# A Two-Helix Binder on a Shrimp Protein's Strand Surface

## The target and its site

The target was male reproductive-related protein A from *Penaeus*, a genus of shrimp.

Target sequence: MKLFPFVVLVALAVGLEARRIERQAPPLSTGHFSASQQGDALTKVSSKSDTRLGKTETGVKGMLANSGKLRGAADAQSADGGKTQSMYAGDMKGKGGMWADTKSSAGPKGQSSSTALKGYISDGGAISGSVGAGSTS

The site lay mostly on strands, with a few loop residues at its edges. At its center were greasy side chains: Leu42, Met63, Ala65, Trp99 and Tyr120. Glycines at 62, 96 and 97 left room between them. Charge ringed this patch, with Lys44, Lys61 and Lys118 positive and Asp40, Asp101 and Asp123 negative. A binder therefore had to cover a hydrophobic middle and suit a mixed rim.

The binder was an 80-residue miniprotein that used its first and third helices.

Starting design: SEDEKNVKEMVDFILDKVDEIVEEKGLKKSPKWKKVQRLVKDMLRRVLRVMREAKNSEELHISVILTLFSAVKKVRRVAQ

Here is the predicted structure of the unmutated complex.
Amino acid sequence: MKLFPFVVLVALAVGLEARRIERQAPPLSTGHFSASQQGDALTKVSSKSDTRLGKTETGVKGMLANSGKLRGAADAQSADGGKTQSMYAGDMKGKGGMWADTKSSAGPKGQSSSTALKGYISDGGAISGSVGAGSTS
Amino acid sequence: SEDEKNVKEMVDFILDKVDEIVEEKGLKKSPKWKKVQRLVKDMLRRVLRVMREAKNSEELHISVILTLFSAVKKVRRVAQ
Repeated sequence: MKLFPFVVLVALAVGLEARRIERQAPPLSTGHFSASQQGDALTKVSSKSDTRLGKTETGVKGMLANSGKLRGAADAQSADGGKTQSMYAGDMKGKGGMWADTKSSAGPKGQSSSTALKGYISDGGAISGSVGAGSTS
Repeated sequence: SEDEKNVKEMVDFILDKVDEIVEEKGLKKSPKWKKVQRLVKDMLRRVLRVMREAKNSEELHISVILTLFSAVKKVRRVAQ
């Protein structure tokens, strides 16, 4: 009959110790980028983490002249585990131009991502592309 | 206009690429710095001319992209 209060006290103390251990672990905010290009193209990538804010921003930009391909992906994860990612893929045959910008940002105030892929193609050419952006918490 | 916003985005991107080349090669401390500055000024003048003279959005955007790429290639050659 007296074991019940003792078991409750031990379980509570163990729970408090487990919570202290979890709070001592340093959380990381992280980012990742990937990109590729084919043809007469230029690409710029960046990722920046700020440990005071628990925030990461990742960006990929690209530009293509005439036939070729652009690929870019940017992701970010905040210190509290929220994730966001964005990507672009573009393909072009013939005379034309294409440019893209993708950004992903994750921090304690939330996550956001955006991507745009724009282009112009001359008559007789072909252009196609896709963009995507999404977040999880 | 949307055309103007797009041209600004493309110019800003190329200016960033030129800045990377300048920083990587230390060109601000080089006798070549004045030539790089002239190439960038020439690029911007050509972009403005394309904006005035292009007949439509297709010609505008394609001509701007080609102008910007030509300028980056010239800066890279100077930076060698």

On helix 1, the binder's Phe13 packed among the target's Leu42, Lys61 and Met63, Met10 lay against Met63 and Trp99, and Glu9 and Glu20 paired with Lys118 and Lys44. On helix 3, Ile62, Ile65 and Phe69 covered the strands from Tyr120 across to Leu42, and Lys73 paired with Asp40. Everything below, structures and outcomes alike, was computed by modelling and never measured, so each effect is likely but unverified.

## Helix 3, from Tyr120 to Leu42

The first candidate combined Glu20→Tyr on helix 1 with Ile65→Tyr on helix 3. On the target: probable impairment, and a large one. Glu20 had paired with the target's Lys44, while Ile65 had packed on Met63, Ala65, Gly97 and Trp99. The model gave no trustworthy placement for either tyrosine, so new contacts cannot explain the drop. Loss of the Glu20 charge pair may have contributed.

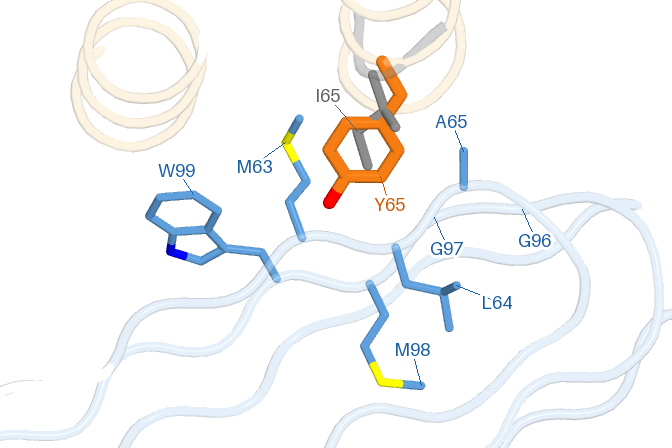
Close-up of Ile65→Tyr with the target's Met63, Leu64, Ala65, Gly96, Gly97, Met98 and Trp99; the old side chain is gray, the new one orange and the target blue. In every panel, a dashed line is a polar contact in that particular model; the text goes by what most predictions agree on, which may be fewer bonds.

With Glu58→Lys and Val72→Tyr, both on helix 3, binding was predicted to improve. This candidate became the best design so far. Glu58 had packed on the target's Tyr120 and Ile121 and hydrogen-bonded to Ser122; Lys58 kept only the Tyr120 contact. Residue 72 stayed on Leu42, where tyrosine's larger surface may have helped. The two mutations were not separated, so neither can be credited alone.

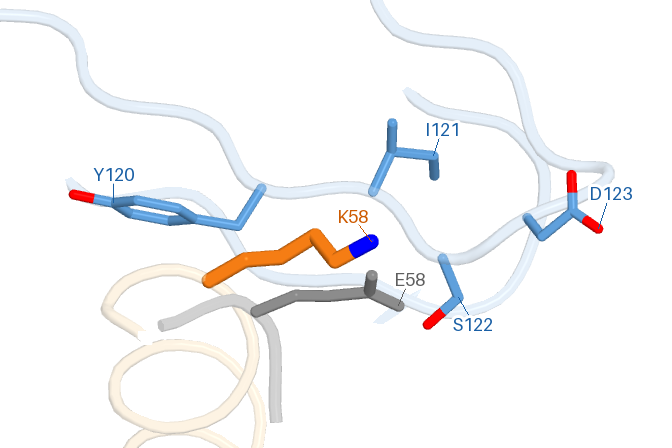
Close-up of Glu58→Lys with the target's Tyr120, Ile121, Ser122 and Asp123.

The variant carrying Lys17→Arg and Ile62→Lys behaved, in the prediction, as a badly compromised binder. Lys17 on helix 1 had hydrogen-bonded to the backbone of the target's Thr43; Arg17 lost that bond and sat close to the like-charged Lys44. On helix 3, Lys62 gained a hydrogen bond to Ser122 but gave up Ile62's packing on Tyr120 and Ile121. A charged chain probably suited that greasy spot poorly. The best design so far stood.

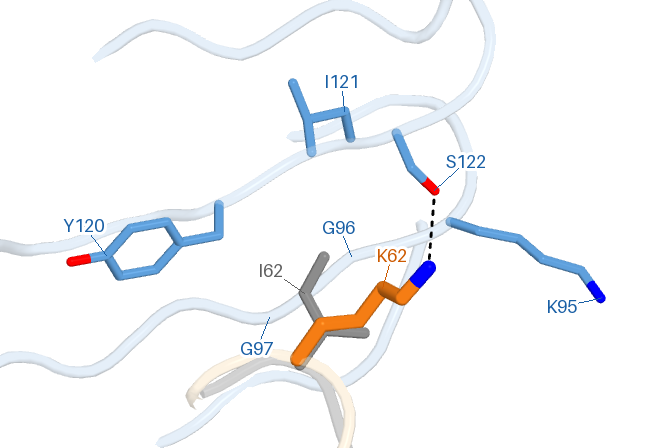
Close-up of Ile62→Lys with the target's Lys95, Gly96, Gly97, Tyr120, Ile121 and Ser122.

Phe13→Met, His61→Arg and Ile62→Leu in the binder — predicted to weaken binding to the target severely. Met13 kept most of Phe13's contacts but lost the target's Trp99. Arg61 still packed on Tyr120, yet now lay near Lys118, where like charges would be expected to repel. Leu62 touched only Gly96, without Ile62's hold on Tyr120 and Ile121. The three effects could not be disentangled, and the candidate was dropped.

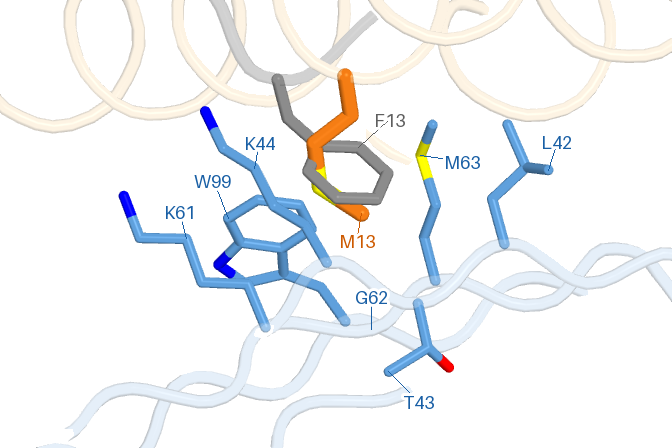
Close-up of Phe13→Met with the target's Leu42, Thr43, Lys44, Lys61, Gly62, Met63 and Trp99.

The next candidate paired His61→Ile with Tyr72→Glu, both on helix 3. On the target: probable impairment, again large. His61 had packed on and hydrogen-bonded to the target's Tyr120; Ile61 kept the packing and added Trp99, but could not keep the hydrogen bond. Glu72 still lay against Leu42, a poor partner for a negative charge, which may be part of the reason. The best design so far was unchanged.

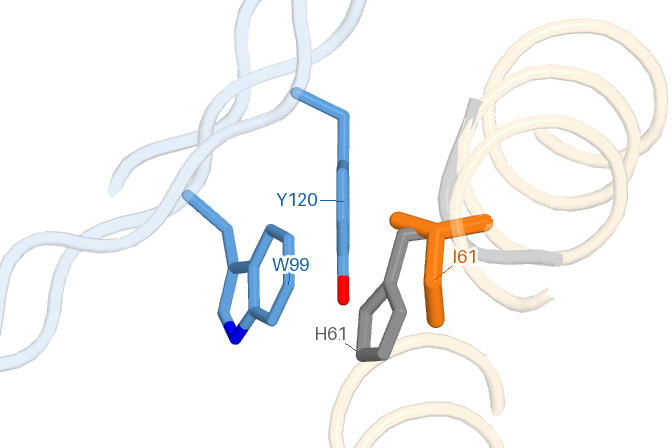
Close-up of His61→Ile with the target's Trp99 and Tyr120.

## Position 13 and the Leu42–Met63 patch

With Asn6→Asp, Lys8→Arg and Phe13→Leu, all on helix 1, binding was predicted to hold steady. Asp6 replaced a hydrogen bond to the target's Lys118 with a salt bridge and also reached Trp99. Residue 8 had no steady contact before or after. Leu13 kept Leu42, Lys44, Lys61 and Trp99 but lost Thr43 and Met63. Gains and losses may simply have balanced, and the mutations were not carried forward.

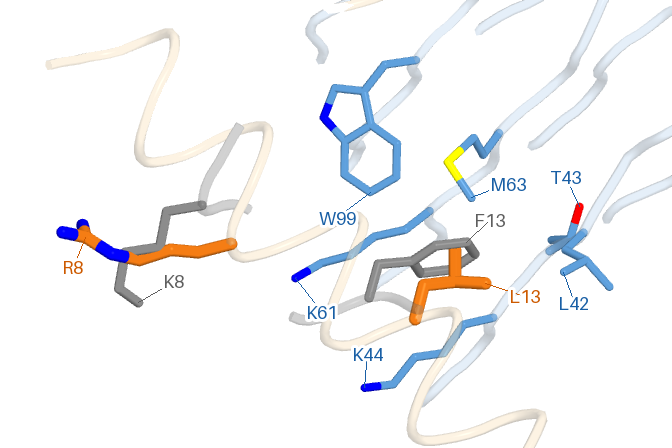
Close-up of Phe13→Leu and Lys8→Arg with the target's Leu42, Thr43, Lys44, Lys61, Met63 and Trp99.

The variant with Phe13→Gln, His61→Ile and Phe69→Trp behaved as a severely compromised binder, by prediction. Phe13 and Phe69 had together covered much of the target's strand surface, from Asp40 to Ala65, and His61 had held Tyr120. None of the replacements was placed reliably, so the contacts leave the cause open. Polar glutamine in a largely greasy pocket is one plausible contributor. The candidate was set aside.

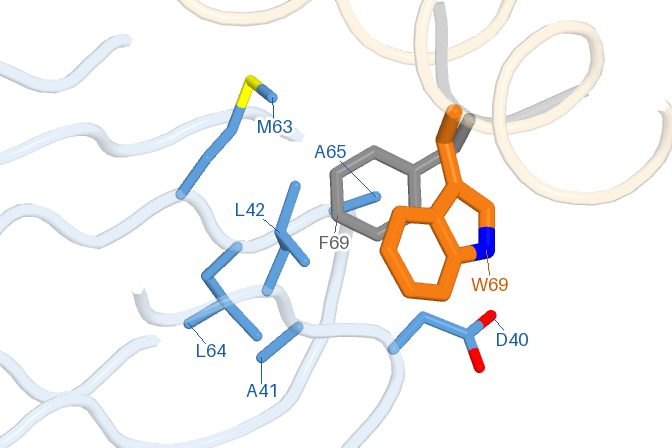
Close-up of Phe69→Trp with the target's Asp40, Ala41, Leu42, Met63, Leu64 and Ala65.

Phe13→Leu and Lys58→Phe in the binder — predicted to weaken binding to the target greatly. Leu13 now touched only the target's Gly62 and Met63, far less than Phe13 had. Phe58 packed on Tyr120, Ile121 and Ser122, more than Lys58 had managed. More contact at one end thus did not rescue the design. Since Phe13→Leu had been neutral in other company, Lys58→Phe fell under suspicion, though nothing isolated it. The best design so far remained in place.

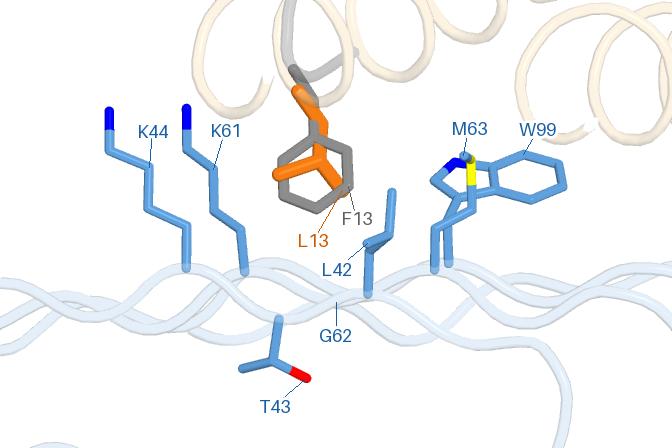
Close-up of Phe13→Leu with the target's Leu42, Thr43, Lys44, Lys61, Gly62, Met63 and Trp99.

Another candidate joined Phe13→Leu to His61→Phe and Ile65→Lys. On the target: probable impairment, once more large. Ile65 had packed on the target's Met63, Ala65, Gly97 and Met98, surroundings that offer a lysine's charge no obvious partner. That is an inference only, because the model could not place any of the three new side chains with confidence. The candidate was not kept.

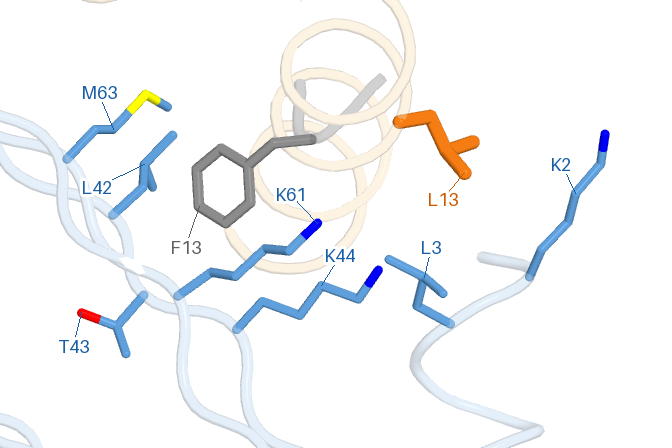
Close-up of Phe13→Leu with the target's Lys2, Leu3, Leu42, Thr43, Lys44, Lys61 and Met63.

## The helix 1 flank, from Trp99 to Lys44

With Glu9→Arg on helix 1 and Lys73→Arg on helix 3, binding was predicted to weaken plainly. Glu9 had packed on the target's Trp99 while sitting near the like-charged Asp101. Arginine has the opposite charge, yet Arg9 formed no pair with Asp101 and only grazed Trp99. Arg73 kept the salt bridge to Asp40. The lost packing at position 9 may account for some of the drop. The previous best was retained.

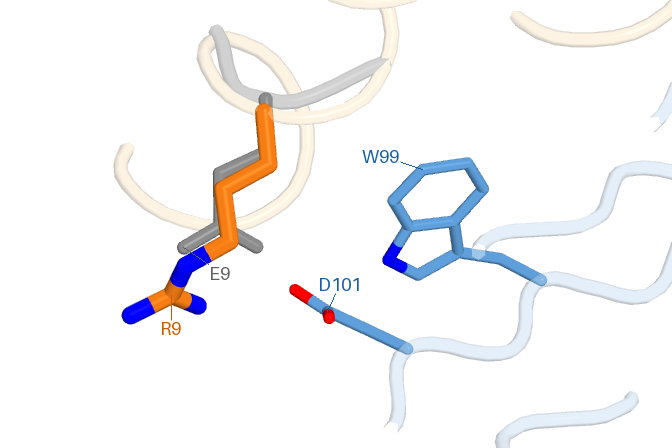
Close-up of Glu9→Arg with the target's Trp99 and Asp101.

The variant with Met10→Gln, His61→Leu and Ile62→Leu behaved as a plainly compromised binder in the prediction. Gln10 still lay on the target's Met63 and Trp99, but a polar chain probably gains less there than methionine. Leu61 left Tyr120 for Lys118 and Gly119, and Leu62 lost Ile121. Which change mattered most was not resolved, and the best design so far stood.

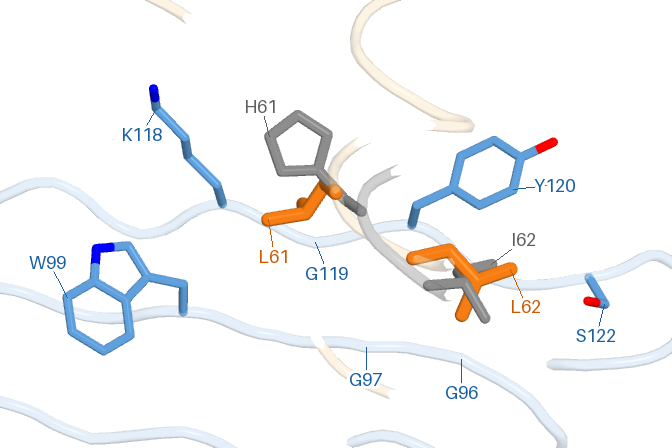
Close-up of Ile62→Leu and His61→Leu with the target's Gly96, Gly97, Trp99, Lys118, Gly119, Tyr120 and Ser122.

Ile14→Leu, Lys17→Tyr and Glu20→Leu in the binder — predicted to weaken binding to the target severely. On this stretch of helix 1, Leu14 lost the target's Met63 and made only slight contact with Leu42. Tyr17 kept Leu42 but not the hydrogen bond to Thr43's backbone. Leu20 packed on Lys44, which offers a greasy chain no charge partner. Those losses fit the drop without dividing the blame. None of the three was adopted.

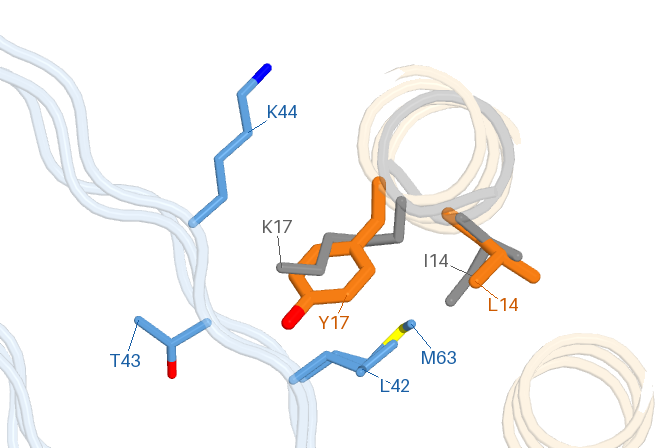
Close-up of Lys17→Tyr and Ile14→Leu with the target's Leu42, Thr43, Lys44 and Met63.

## Position 13 and its neighbors

The following candidate carried Glu9→Val, Phe13→Tyr and Ile62→Val. On the target: probable impairment, and a large one. Before the change, these positions touched the target's Trp99, the Leu42–Met63 patch, and Gly96 with Tyr120 and Ile121. No replacement settled into a dependable position, so the contacts do not explain the result. The best design so far was kept.

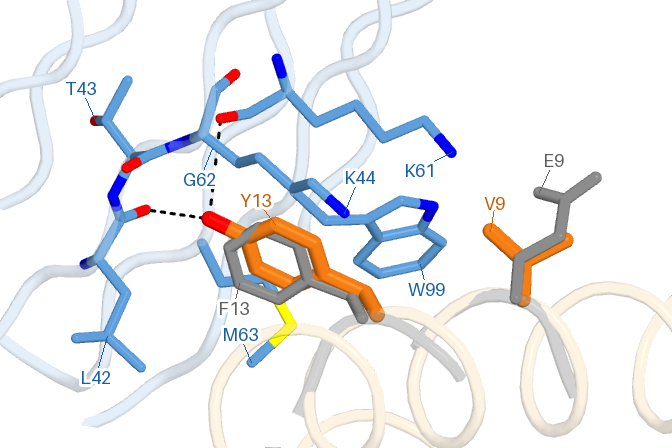
Close-up of Phe13→Tyr and Glu9→Val with the target's Leu42, Thr43, Lys44, Lys61, Gly62, Met63 and Trp99.

With Phe13→Tyr and Glu20→Trp, both on helix 1, binding was predicted to weaken greatly. Tyr13 gained hydrogen bonds to the backbone of the target's Leu42, Thr43 and Lys44, but lost packing on Lys61 and Trp99. Lys17 also lost its bond to Thr43's backbone, and Trp20 found no steady contact. The new hydrogen bonds evidently did not make up for the other changes in the model. The candidate was discarded.

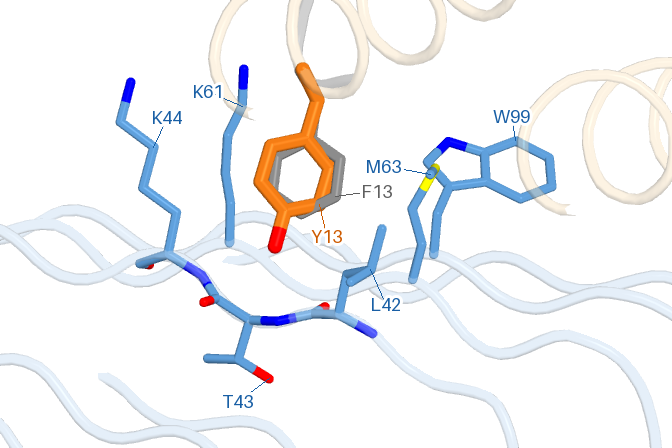
Close-up of Phe13→Tyr with the target's Leu42, Thr43, Lys44, Lys61, Met63 and Trp99.

The variant with Glu2→Asp and Tyr72→Phe behaved as a binder predicted to be equivalent to the running best. Asp2, one carbon shorter, lost Glu2's salt bridge to the target's Lys118. Phe72 kept the packing on Leu42, which suggests that tyrosine's hydroxyl added little there. Neither mutation was carried forward at this point.

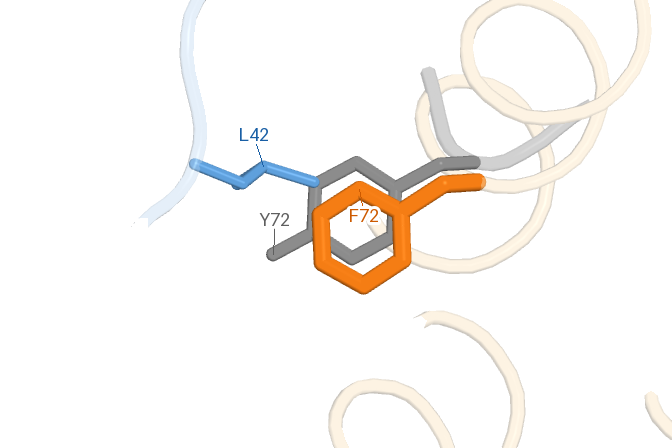
Close-up of Tyr72→Phe with the target's Leu42.

Phe13→Trp, Phe69→Met and Tyr72→Trp in the binder — predicted to weaken binding to the target severely. Trp13 exchanged the target's Trp99 for Gly62 but otherwise kept its neighbors. Met69 lost only Leu64, and Trp72 stayed on Leu42. Contacts this similar do not explain so large a drop; the extra bulk of two tryptophans may have fitted poorly. The best design so far was unchanged.

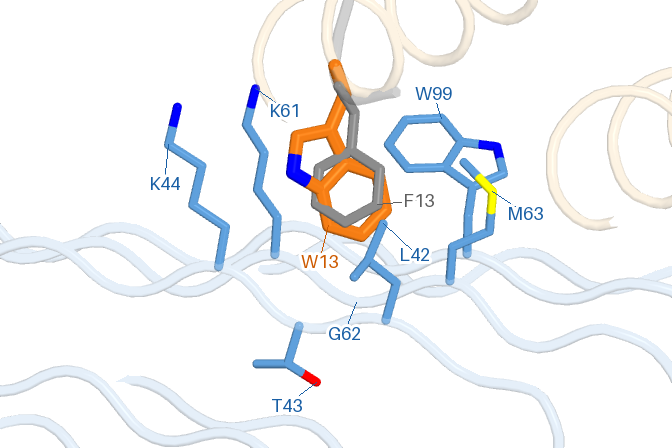
Close-up of Phe13→Trp with the target's Leu42, Thr43, Lys44, Lys61, Gly62, Met63 and Trp99.

## The Trp99–Asp101 edge and the Tyr120 end

The next candidate combined Glu9→Phe, Phe13→Met and Tyr72→Phe. On the target: probable improvement, making this the best design so far. Phe9 packed on the target's Lys61, Trp99 and Asp101, and removed the negative charge that had sat near Asp101. Met13 kept Leu42, Lys61 and Met63 and gained Gly62, while giving up Thr43, Lys44 and Trp99. Phe72 still covered Leu42. Aromatic packing at position 9 is a likely contributor, but the three mutations came together.

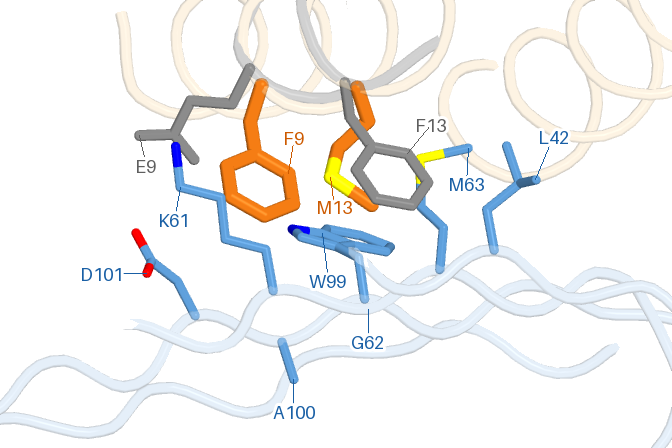
Close-up of Phe13→Met and Glu9→Phe, the old binder laid onto the new pose, with the target's Leu42, Lys61, Gly62, Met63, Trp99, Ala100 and Asp101.

With Phe9→Tyr and Lys17→Met, again on helix 1, binding was predicted to weaken greatly. Tyr9 hydrogen-bonded to the backbone of the target's Ala100 but lost Lys61. Met17 packed on Leu42 and Lys44, yet could not replace the hydrogen bond to Thr43's backbone. That lost bond may have mattered, though the pair was not separated. The best design so far held its place.

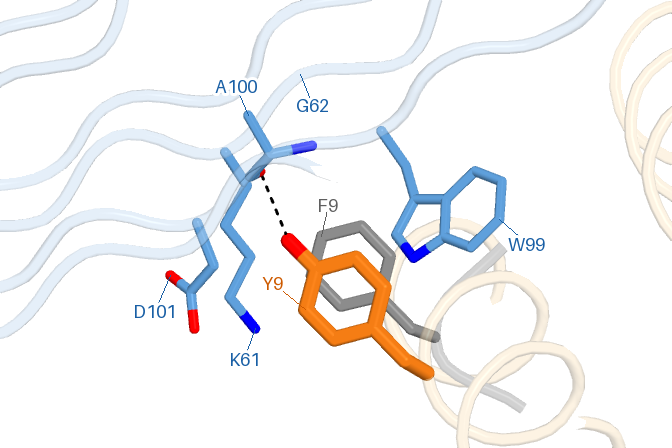
Close-up of Phe9→Tyr with the target's Lys61, Gly62, Trp99, Ala100 and Asp101.

The variant with Ile14→Ala and Lys58→Leu behaved as a binder equivalent to the running best, by prediction. Ala14, much smaller, lost the target's Met63 and made slight contact with Leu42. Leu58 kept Tyr120 but lost a salt bridge to Asp123. Ile65 regained Met63, which may have offset some of this. The mutations were not carried forward.

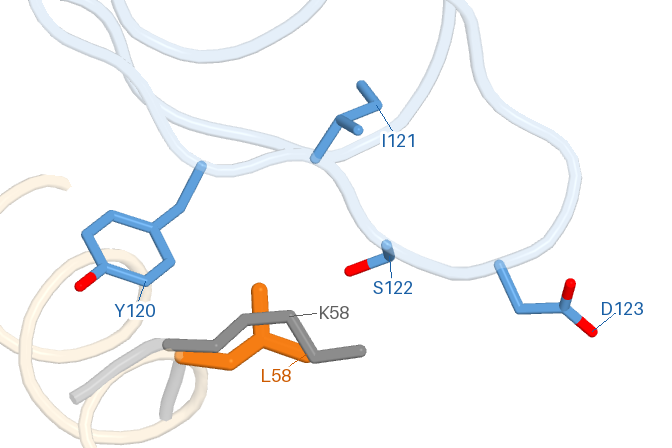
Close-up of Lys58→Leu with the target's Tyr120, Ile121, Ser122 and Asp123.

## The final complex

The best design overall was the one carrying Glu9→Phe, Phe13→Met, Glu58→Lys and Val72→Phe relative to the start. It was predicted to bind far better than the starting design.

Final design: SEDEKNVKFMVDMILDKVDEIVEEKGLKKSPKWKKVQRLVKDMLRRVLRVMREAKNSKELHISVILTLFSAFKKVRRVAQ

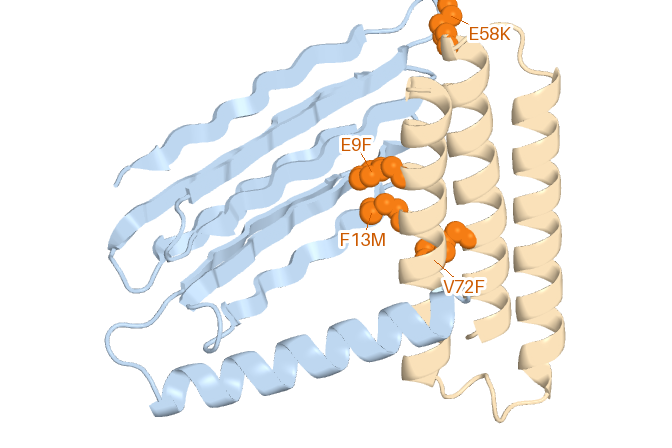
The whole final complex, with the target pale blue, the binder pale orange and the side chains that differ from the start shown as orange spheres.

## What this target wants from a binder

The predictions favor a greasy core with selected polar contacts around it. On helix 3, Ile62, Ile65 and Phe69 covered the target's strands, and every candidate that replaced one of them fared worse, though always alongside other mutations. His61 followed the same pattern. Position 72 wants an aromatic ring of moderate size against the target's Leu42: tyrosine and phenylalanine both served, while glutamate and tryptophan appeared only in weakened candidates.

On helix 1, position 9 favors phenylalanine beside the target's Trp99, and Met10 is best left alone. Position 13 wants an uncharged, flexible greasy chain. Methionine and leucine each did well in some company and badly in other, whereas glutamine, tyrosine and tryptophan appeared only in weakened candidates. Lys17, bonded to Thr43's backbone, was never replaced without a large predicted loss, and neither was Glu20, even though its contact with Lys44 was often faint.

Some places look more forgiving. Alanine at 14 and leucine at 58 together cost nothing clear, so the Asp123 salt bridge seems dispensable. Lysine or arginine at 73 can pair with Asp40. What to avoid is charge against the greasy strands, positive charge near Lys44 or Lys118, and the assumption that a new hydrogen bond will repay lost packing.